# Fitting an antibody Fv to a NifB/NifX family protein

A surface that mixes glycine-rich loops, short helices and a basic tail makes conflicting demands on a binder. Covering nonpolar atoms is favorable, but each polar group buried alongside them loses its water and needs a new partner. Here that surface belongs to a NifB/NifX family molybdenum-iron cluster-binding protein from unclassified Theionarchaea, and the binder is an antibody Fv.

Target sequence: MKIGIPATGETLEAVIDPRFGRCKFFVIVDTDTMEVRAVSNSGGKAGEGAGIQAAQTLANEDVQAVIGANFGPNAFMTLKYANIKVYNGEGTVLQVIEQFKKGELQEMKGSNVPKKAGQFTR

Starting VH and VL sequences: VH: EVQLVQSGAEVKKPGSSVKVSCKASGYLFISYGISWVRQAPGQGLEWMGEILKYFDIAYYAQKFQGRVTITADESTSTAYMELSSLRSEDTAVYYCARVDDDPRELEYWGQGTLVTVSS VL: NFMLTQPHSVSESPGKTVTISCTRSSGSIRSGYVQWYQQRPGSAPTTVIYRNTERPSGVPDRFSGSIDSSSNSASLTISGLKTEDEADYYCQSGDGNTPSLVFGGGTKLTVL

In silico complex, binder last:
């Protein structure tokens, strides 16, 4: 399974960048082979839609899940439309990959409706 | 350079409608939400709604549901806010603003459009 | 739905420090990031604090933001007050799961 992780560097030792859309790199880990590579986040360009563009970058890399600390609602919607599962995690890339493989991370199910009966108004 | 340029001031009669434009430049238009915020004279800021053209979805504050329509035209990089059934209480400066989705900051603002509703 | 409550006005002398509170009525203040905007008369608001504590480039370090979970509030602190700091200040948050935004009622800062 290919996992994308917003990171401050290019390796398993890199720390997760809490800014999904504005991180410098995505570290892509294949959890079956432990093959690791990094892609630059094009959302670093001025004037780009950072969260949406970051999600598109991960979709283009055939990422099946992402592990990150925070996601905006539009970035999250983009990931869900791309069928990319979203997990919360913090620490190093290696730490969260190990936690993911052990089933210790919680998937964000993603609702645009607040937990109490609040809702979008149209 | 990111810029949001709004249409000029308007004077309207009660019961009519107003449509304010917000032309964006300096970024990829469809990839950011545009929020609309109004401010009545001497009053605070009030969120009205937001358009995200990437999904062609508009969101509205409950107070304005049924009276406000927010649209966008990708080919001109322009967002629009139309408020119908105007009342004197709708007299306000209307702002558009580009939204940074995380942390939901209104990062860049238009100059504002004064809409005056008078009998 | 929740409200953000700010004091209507605050005043203080040049060189002193003020703190403007922003109290959330329901749900945790930590459920969404808090932004602070400065607005001078006739102008659009501009950000002075985003993501609870961060300053945009160009905002002086005498502006700081904080969160207090025990009082369910955010605060904007301005030290070394200057006459140019006289403005209206608004806190703003989202609910974390929707595009909806909530503004505080605004605080008029007077520098005497």
């Amino acid at each position: 399974m290919k996992i994308g992780i917003p990171a401050t560097g290019e390796t398993l030792e890199a720390v997760i960048d809490p800014r999904f859309g504005r991180c410098k790199f995505f570290v892509i880990v294949d959890t079956d082979t432990m093959e690791v590579r990094a892609v630059s986040n094009s959302g670093g360009k001025a004037g780009e839609g950072a969260g949406i563009q970051a999600a598109q970058t991960l979709a283009n890399e055939d990422v099946q899940a992402v592990i990150g600390a925070n996601f905006g609602p539009n970035a999250f919607m983009t990931l869900k439309y791309a069928n990319i599962k979203v997990y919360n995690g913090e620490g190093t890339v290696l730490q969260v990959i190990e936690q993911f493989k052990k089933g210790e991370l919680q998937e964000m199910k993603g609702s645009n409706v607040p937990k109490k009966a609040g809702q979008f108004t149209r | 350079e990111v810029q949001l340029v709004q249409s000029g001031a308007e004077v309207k009669k009660p019961g009519s409608s107003v449509k304010v434009s917000c032309k964006a430049s300096g970024y990829l238009f469809i990839s950011y939400g545009i929020s609309w915020v109004r401010q009545a004279p001497g009053q605070g800021l009030e969120w009205m709604g937001e358009i995200l053209k990437y999904f062609d979805i508009a969101y509205y504050a409950q107070k304005f549901q049924g009276r406000v329509t927010i649209t966008a035209d990708e080919s001109t990089s322009t967002a629009y806010m139309e408020l119908s059934s105007l009342r004197s209480e709708d007299t306000a400066v209307y702002y558009c603003a580009r939204v940074d989705d995380d942390p939901r900051e209104l990062e860049y603002w238009g100059q504002g459009t004064l809409v005056t509703v008078s009998s | 739905n929740f409200m953000l409550t700010q004091p209507h006005s605050v005043s203080e002398s040049p060189g002193k420090t003020v703190t403007i509170s922003c109290t959330r009525s329901s749900g945790s203040i930590r459920s969404g990031y808090v932004q602070w905007y400065q607005q001078r008369p006739g102008s659009a608001p501009t950000t002075v604090i985003y993501r609870n504590t961060e300053r945009p480039s160009g905002v002086p370090d005498r502006f700081s933001g904080s969160i207090d979970s025990s009082s369910n509030s955010a605060s904007l602190t301005i030290s070394g007050l200057k006459t140019e700091d006289e403005a209206d200040y608004y806190c703003q948050s989202g609910d974390g799961n929707t595009p909806s935004l909530v503004f505080g009622g605004g605080t008029k800062l007077t520098v005497l």

All structures and rankings come from predictions of the interface, and none has been checked by experiment. Numbering is sequential along each chain and follows no antibody scheme. Each trial mutates the baseline, meaning the best design so far, and is compared with it.

## Trial 1: VH I30L and VL Y33L

Leucine replaces both an isoleucine in CDR-H1 and a tyrosine in CDR-L1. The starting design cannot be placed reliably on the target, so neither old residue has assignable contacts.

The variant ranks worse and is set aside. Its placement is also uncertain, leaving no structural explanation for the decline.

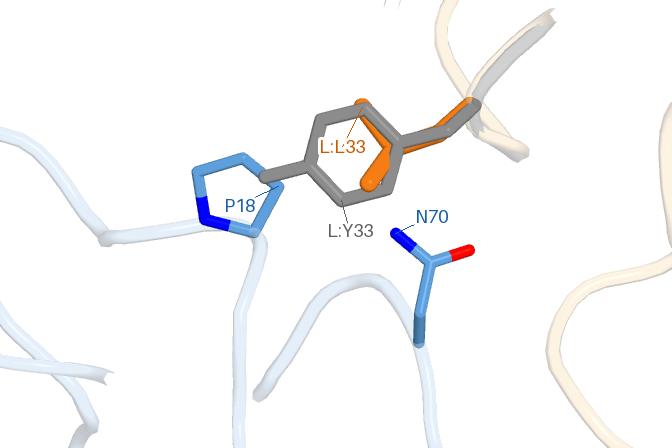
VL Y33L near target P18 and N70, with the old binder laid onto the new pose, the old side chain in gray, the new one in orange and target residues in blue. Here and below, any dashes link polar atoms that lie close in one sampled model; the text goes by what most predictions agree on, which may be fewer bonds.

## Trial 2: VH L28T and VL G96R

A CDR-H1 leucine becomes the smaller, polar threonine, and a CDR-L3 glycine becomes arginine. Again, the old residues have no known partners.

Computed binding goes up, and both mutations enter the baseline. VH T28 forms a hydrogen bond to target E48, while VL R96 makes no lasting contact. A hydroxyl plausibly suits that carboxylate better than a hydrocarbon does, although replacing glycine could also stiffen CDR-L3. The trial cannot separate these effects.

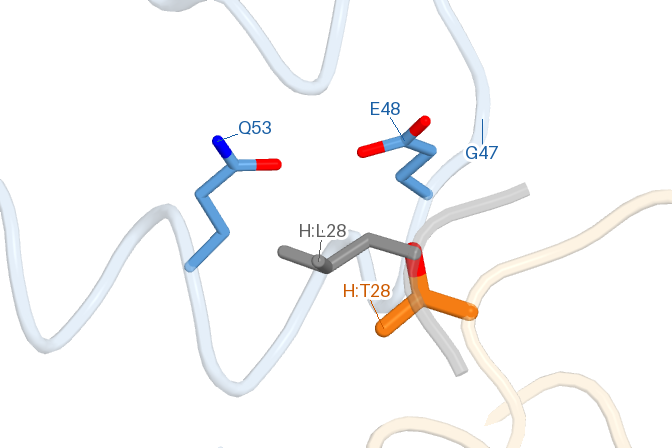
VH L28T beside target G47, E48 and Q53.

## Trial 3: VH Y32Q/I57M

VH Y32, in CDR-H1, lies along target G47, E48 and G49 and hydrogen-bonds to the backbone of the glycines. VH I57, in CDR-H2, only grazes target G118 and F120.

With glutamine and methionine in their places, the ranking is essentially unchanged, and the baseline stays. VH Q32 retains contact with target E48 but loses the backbone bonds, while VH M57 rests against target P114, K115 and K116. The binder shifts, adding a salt bridge from VH D56 to target K116 and backbone hydrogen bonds to target K115 and A117. Gains in one loop may offset losses in the other.

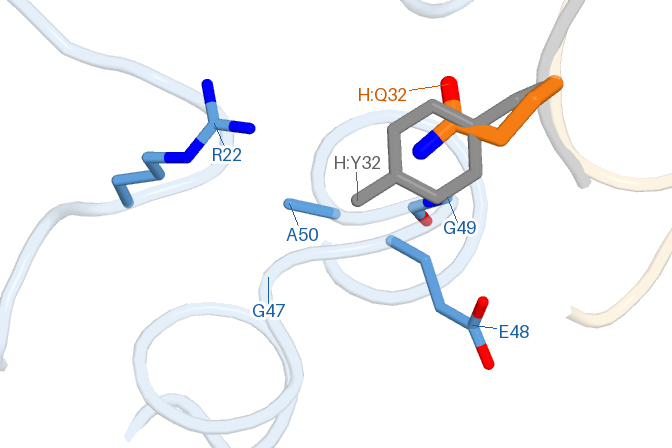
VH Y32Q with target R22 and the stretch from G47 to A50.

## Trial 4: VH A58T/D101Q

VH A58, in CDR-H2, brushes target Q119 and F120. VH D101, in CDR-H3, sits against target G72 and N74, hydrogen-bonding to the N74 side chain and the backbone of N74 and A75.

Computed binding goes down sharply, and the variant, which has no dependable placement, is dropped. Target N74 and A75 lie at the start of a helix, where exposed backbone NH groups favor a negative charge. The longer, neutral glutamine probably fits this site poorly, but VH A58T may share the blame.

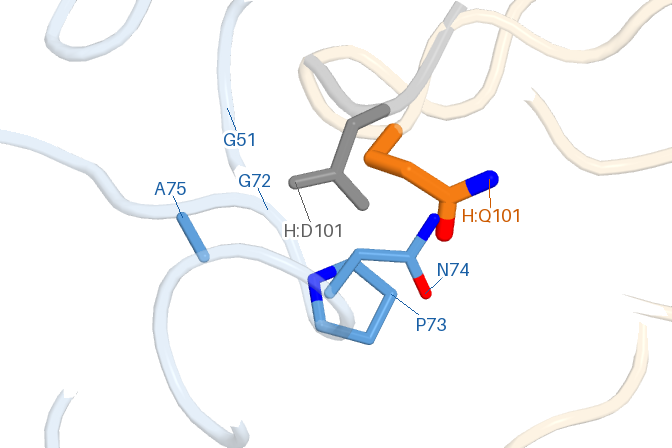
VH D101Q, laid onto the earlier design's pose, near target G72, P73, N74 and A75.

## Trial 5: VH D56Y

A large aromatic side chain replaces a CDR-H2 aspartate that has no persistent target contact in the baseline.

This design ranks worse and is not kept. The prediction no longer settles on a binding orientation. Direct contacts do not explain the loss, though aspartate might support the loop's shape or complement the target's basic tail from a distance.

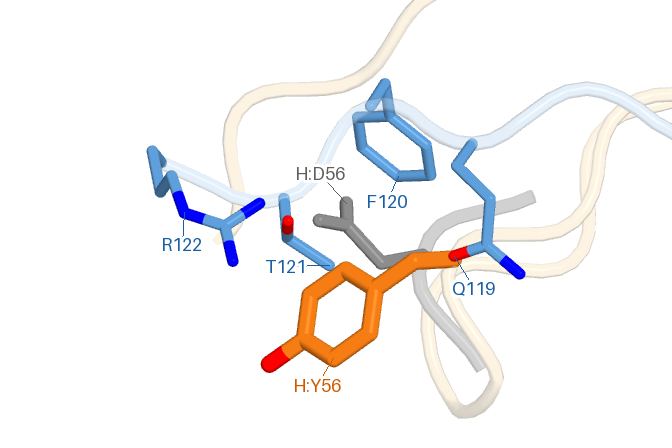
VH D56Y beside target Q119, F120, T121 and R122.

## Trial 6: VH D56G

The same aspartate, still without a regular partner, now loses its side chain altogether.

Computed binding goes down, so VH D56 stays. The glycine makes only glancing contact with target Q119 and F120. Since both a larger and a smaller residue fare worse, crowding alone is an unlikely cause. Some property of aspartate itself, perhaps its charge, fits both results.

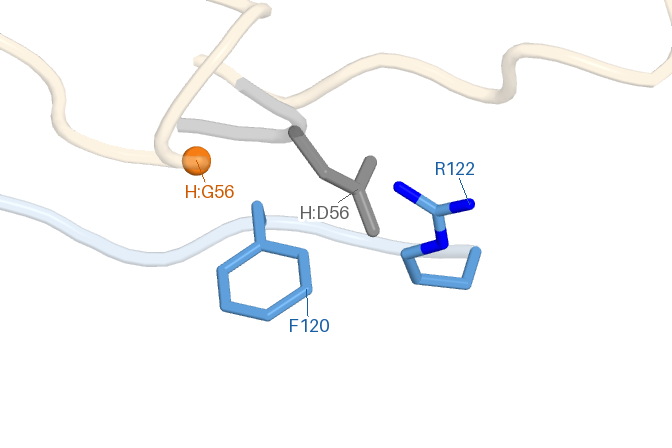
VH D56G with target F120 and R122.

## Trial 7: VH L52T/D56G/Y59G

Three CDR-H2 side chains shrink together. VH L52 nestles against target I52 and N74, VH D56 has no stable contact, and VH Y59 just reaches target M77.

The variant ranks far worse, cannot be positioned with confidence and is discarded. The drop exceeds that for VH D56G alone, suggesting an added cost from removing the leucine, the tyrosine or both. The new glycines may also make the loop too flexible.

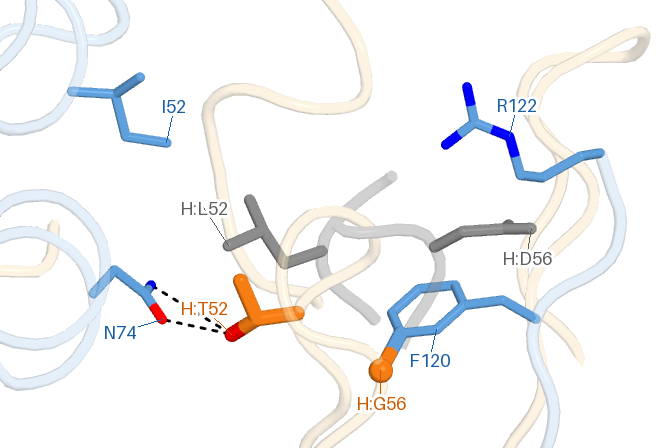
VH L52T/D56G near target I52, N74, F120 and R122.

## Trial 8: VH I57V and VL R96K

Both mutations are conservative. VH I57 skims target G118 and F120, and VL R96 has no consistent partner.

Computed binding holds about level, and neither mutation is carried forward. VH V57 lightly touches target M77, P114, K116 and A117, while VL K96 lies against target N70 and hydrogen-bonds to it. An added hydrogen bond need not improve a design, possibly because it merely replaces one made with water.

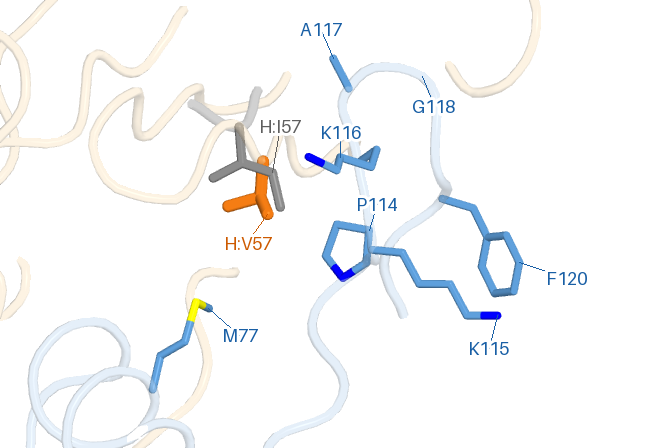
VH I57V among target M77, P114, K116, A117, G118 and F120.

## Trial 9: VH L52S/D102R

Serine replaces the leucine that contacts target I52 and N74. In CDR-H3, arginine reverses the charge of VH D102, which sits at the fringe of target P18, R22, N70 and G72.

The ranking is far worse, no reliable complex emerges, and the baseline stands. Arginine near target R22 may be repelled, and serine gives up nonpolar surface. Both variants with a small polar residue at VH position 52 fare badly, although neither isolates that change.

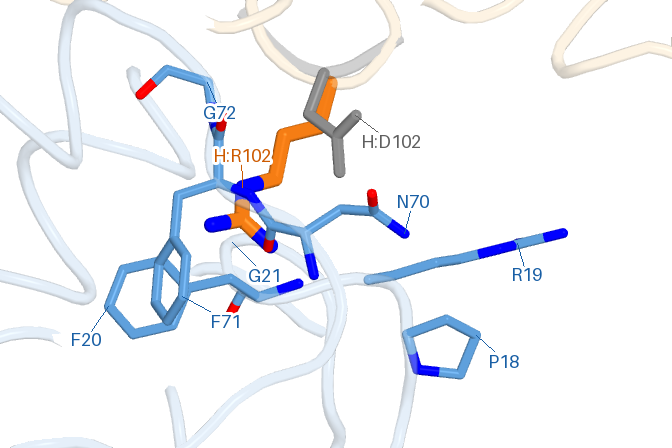
VH D102R, laid onto the earlier design's pose, near target P18, R19, F20, N70 and G72.

## Trial 10: VH D101Y

This time the aspartate that hydrogen-bonds to target N74 and A75 is mutated alone, to tyrosine.

Computed binding goes down steeply, and the aspartate is retained. The variant has no trustworthy orientation from which to read contacts. Together with trial 4, this suggests that the start of the helix needs a compact carboxylate, which neither an amide nor a phenol can imitate.

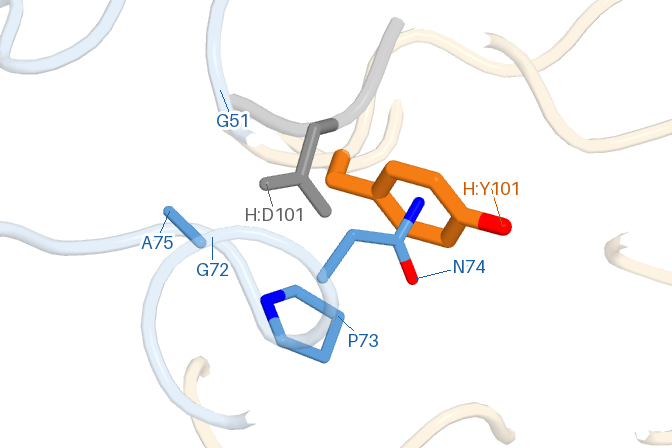
VH D101Y, laid onto the earlier design's pose, with target G72, P73, N74 and A75.

## Trial 11: VH F55W and VL P99F

VH F55, in CDR-H2, covers target M77, T78 and Y81 on the helix. VL P99, in CDR-L3, has only marginal contact with target P73. Each receives a larger ring system.

The pair ranks far better and becomes the baseline. VH W55 keeps the helix contacts and adds target N74, while VL F99 fits against target G72, P73, F76, M108 and V113. The binder shifts: VH L52 trades target I52 for P73, VL R96 meets target N88, and VL T98 meets target N112. VH Y32 leaves target G49, and VH Y54 loses its hydrogen bond to target Q56. Burial of nonpolar surface by VL F99 is a likely source of the gain, but the mutations are not tested separately here.

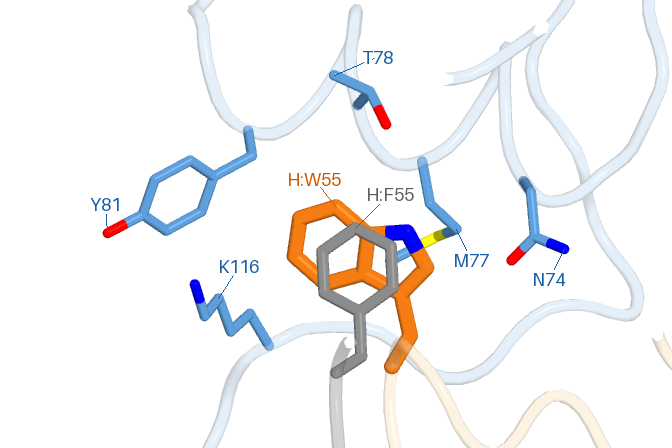
VH F55W with target N74, M77, T78, Y81 and K116.

## Trial 12: VH K53L and VL G32N/S100N

VH K53, in CDR-H2, has no settled contact. VL G32, in CDR-L1, and VL S100, in CDR-L3, lightly touch target N70 and N112, respectively.

Computed binding goes up, and all three mutations are kept. VL N100 hydrogen-bonds to target N112, VH L53 grazes target R122, and VL N32 has no regular partner. VH I30 and Y54 also engage target R122, while VH I57 and D101 lose their packing against target M77 and P73, respectively. Removing a positive charge may let the target's arginine approach, and the new hydrogen bond may help, but the credit cannot be divided.

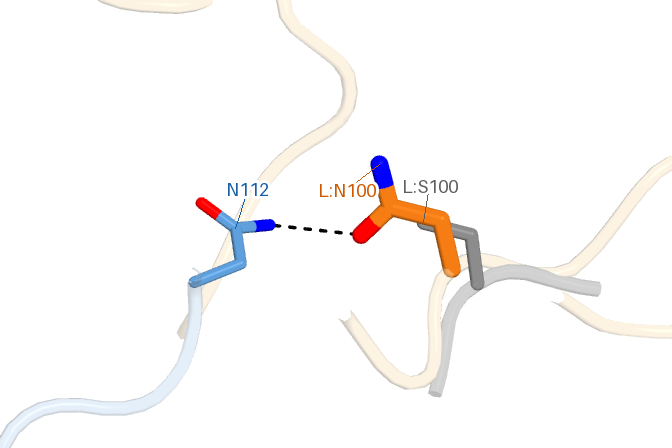
VL S100N beside target N112.

## Trial 13: VH W55F

VH position 55 returns to phenylalanine. The tryptophan contacts target N74, M77, T78, Y81 and F120, and has a backbone hydrogen bond with target K116.

The reversion ranks better and is adopted. VH F55 covers the same residues without that bond. Elsewhere, VL N97 gains hydrogen bonds to target S111 and the backbone of target K109. The smaller ring seems sufficient and may let CDR-L3 seat more closely. This points to VL P99F as the useful mutation in trial 11, although the surrounding sequence has since changed.

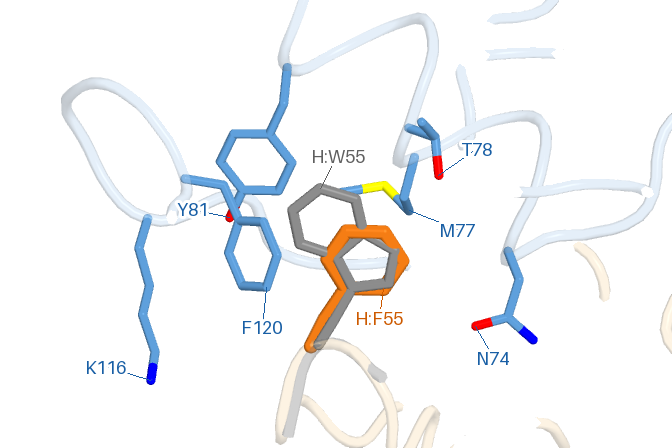
VH W55F with target N74, M77, T78, Y81, K116 and F120.

## Trial 14: VL G94Y/R96K/N100Y

All three mutations fall in CDR-L3. VL G94 has no sustained contact, VL R96 leans on target N88, and VL N100 hydrogen-bonds to target N112.

Computed binding goes down, leaving the baseline in place. VL Y94 hydrogen-bonds to target N70, and VL K96 and Y100 preserve their predecessors' contacts. However, VH Y59 and Y60 lose target N112, VL N97 loses its bond to the target K109 backbone, and VL R51 comes close to the like-charged target R19. The added bulk may buy local contacts at the expense of the wider fit.

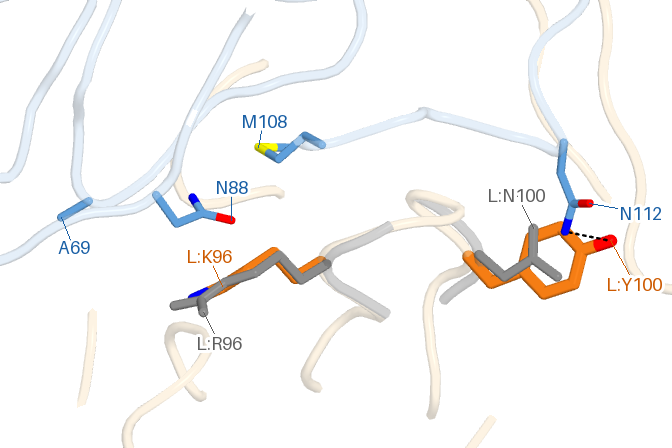
VL R96K/N100Y near target A69, N88, M108 and N112.

## The design with VH L28T/K53L and VL G32N/G96R/P99F/S100N

The baseline from trial 13 is the best of the series. It ranks far better than the start, and its interface is predicted with confidence.

Final VH and VL sequences: VH: EVQLVQSGAEVKKPGSSVKVSCKASGYTFISYGISWVRQAPGQGLEWMGEILLYFDIAYYAQKFQGRVTITADESTSTAYMELSSLRSEDTAVYYCARVDDDPRELEYWGQGTLVTVSS VL: NFMLTQPHSVSESPGKTVTISCTRSSGSIRSNYVQWYQQRPGSAPTTVIYRNTERPSGVPDRFSGSIDSSSNSASLTISGLKTEDEADYYCQSGDRNTFNLVFGGGTKLTVL

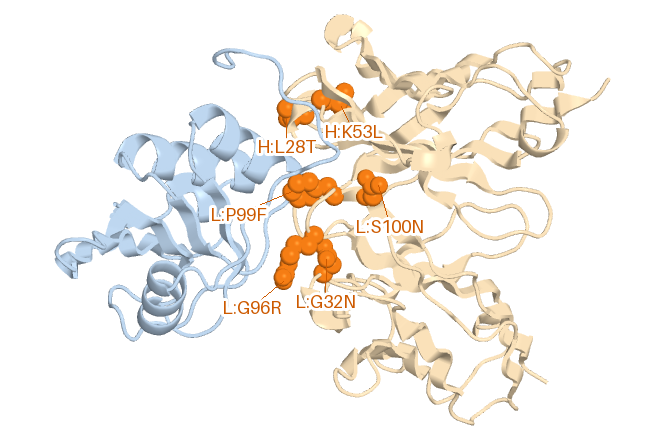
The whole final complex, with the target in pale blue, the binder in pale orange and side chains that differ from the start as orange spheres.

## What this target wants from a binder

The predictions favor a short, acidic side chain at VH position 101, facing the helix start at target N74 and A75. Around it they favor nonpolar cover: VH L52 on target P73, VH F55 across target M77, T78 and Y81, and VL F99 against target P73, F76 and M108. In the final setting, phenylalanine suits VH position 55 better than tryptophan.

At the rim, the best model uses small polar residues, with VH T28 bonding to target E48 and VL N97 and N100 to the target loop from K109 to N112. Salt bridges join VH E74 to target R122 and VL R30 to target E90, although no trial tests them.

The predictions argue most directly against replacing VH D101 or VH D56, even though the latter lacks a steady contact. Less certainly, because the mutations come in groups, they disfavor small polar residues at VH position 52, positive charge at VH position 102 and added aromatic bulk at VL positions 94 and 100.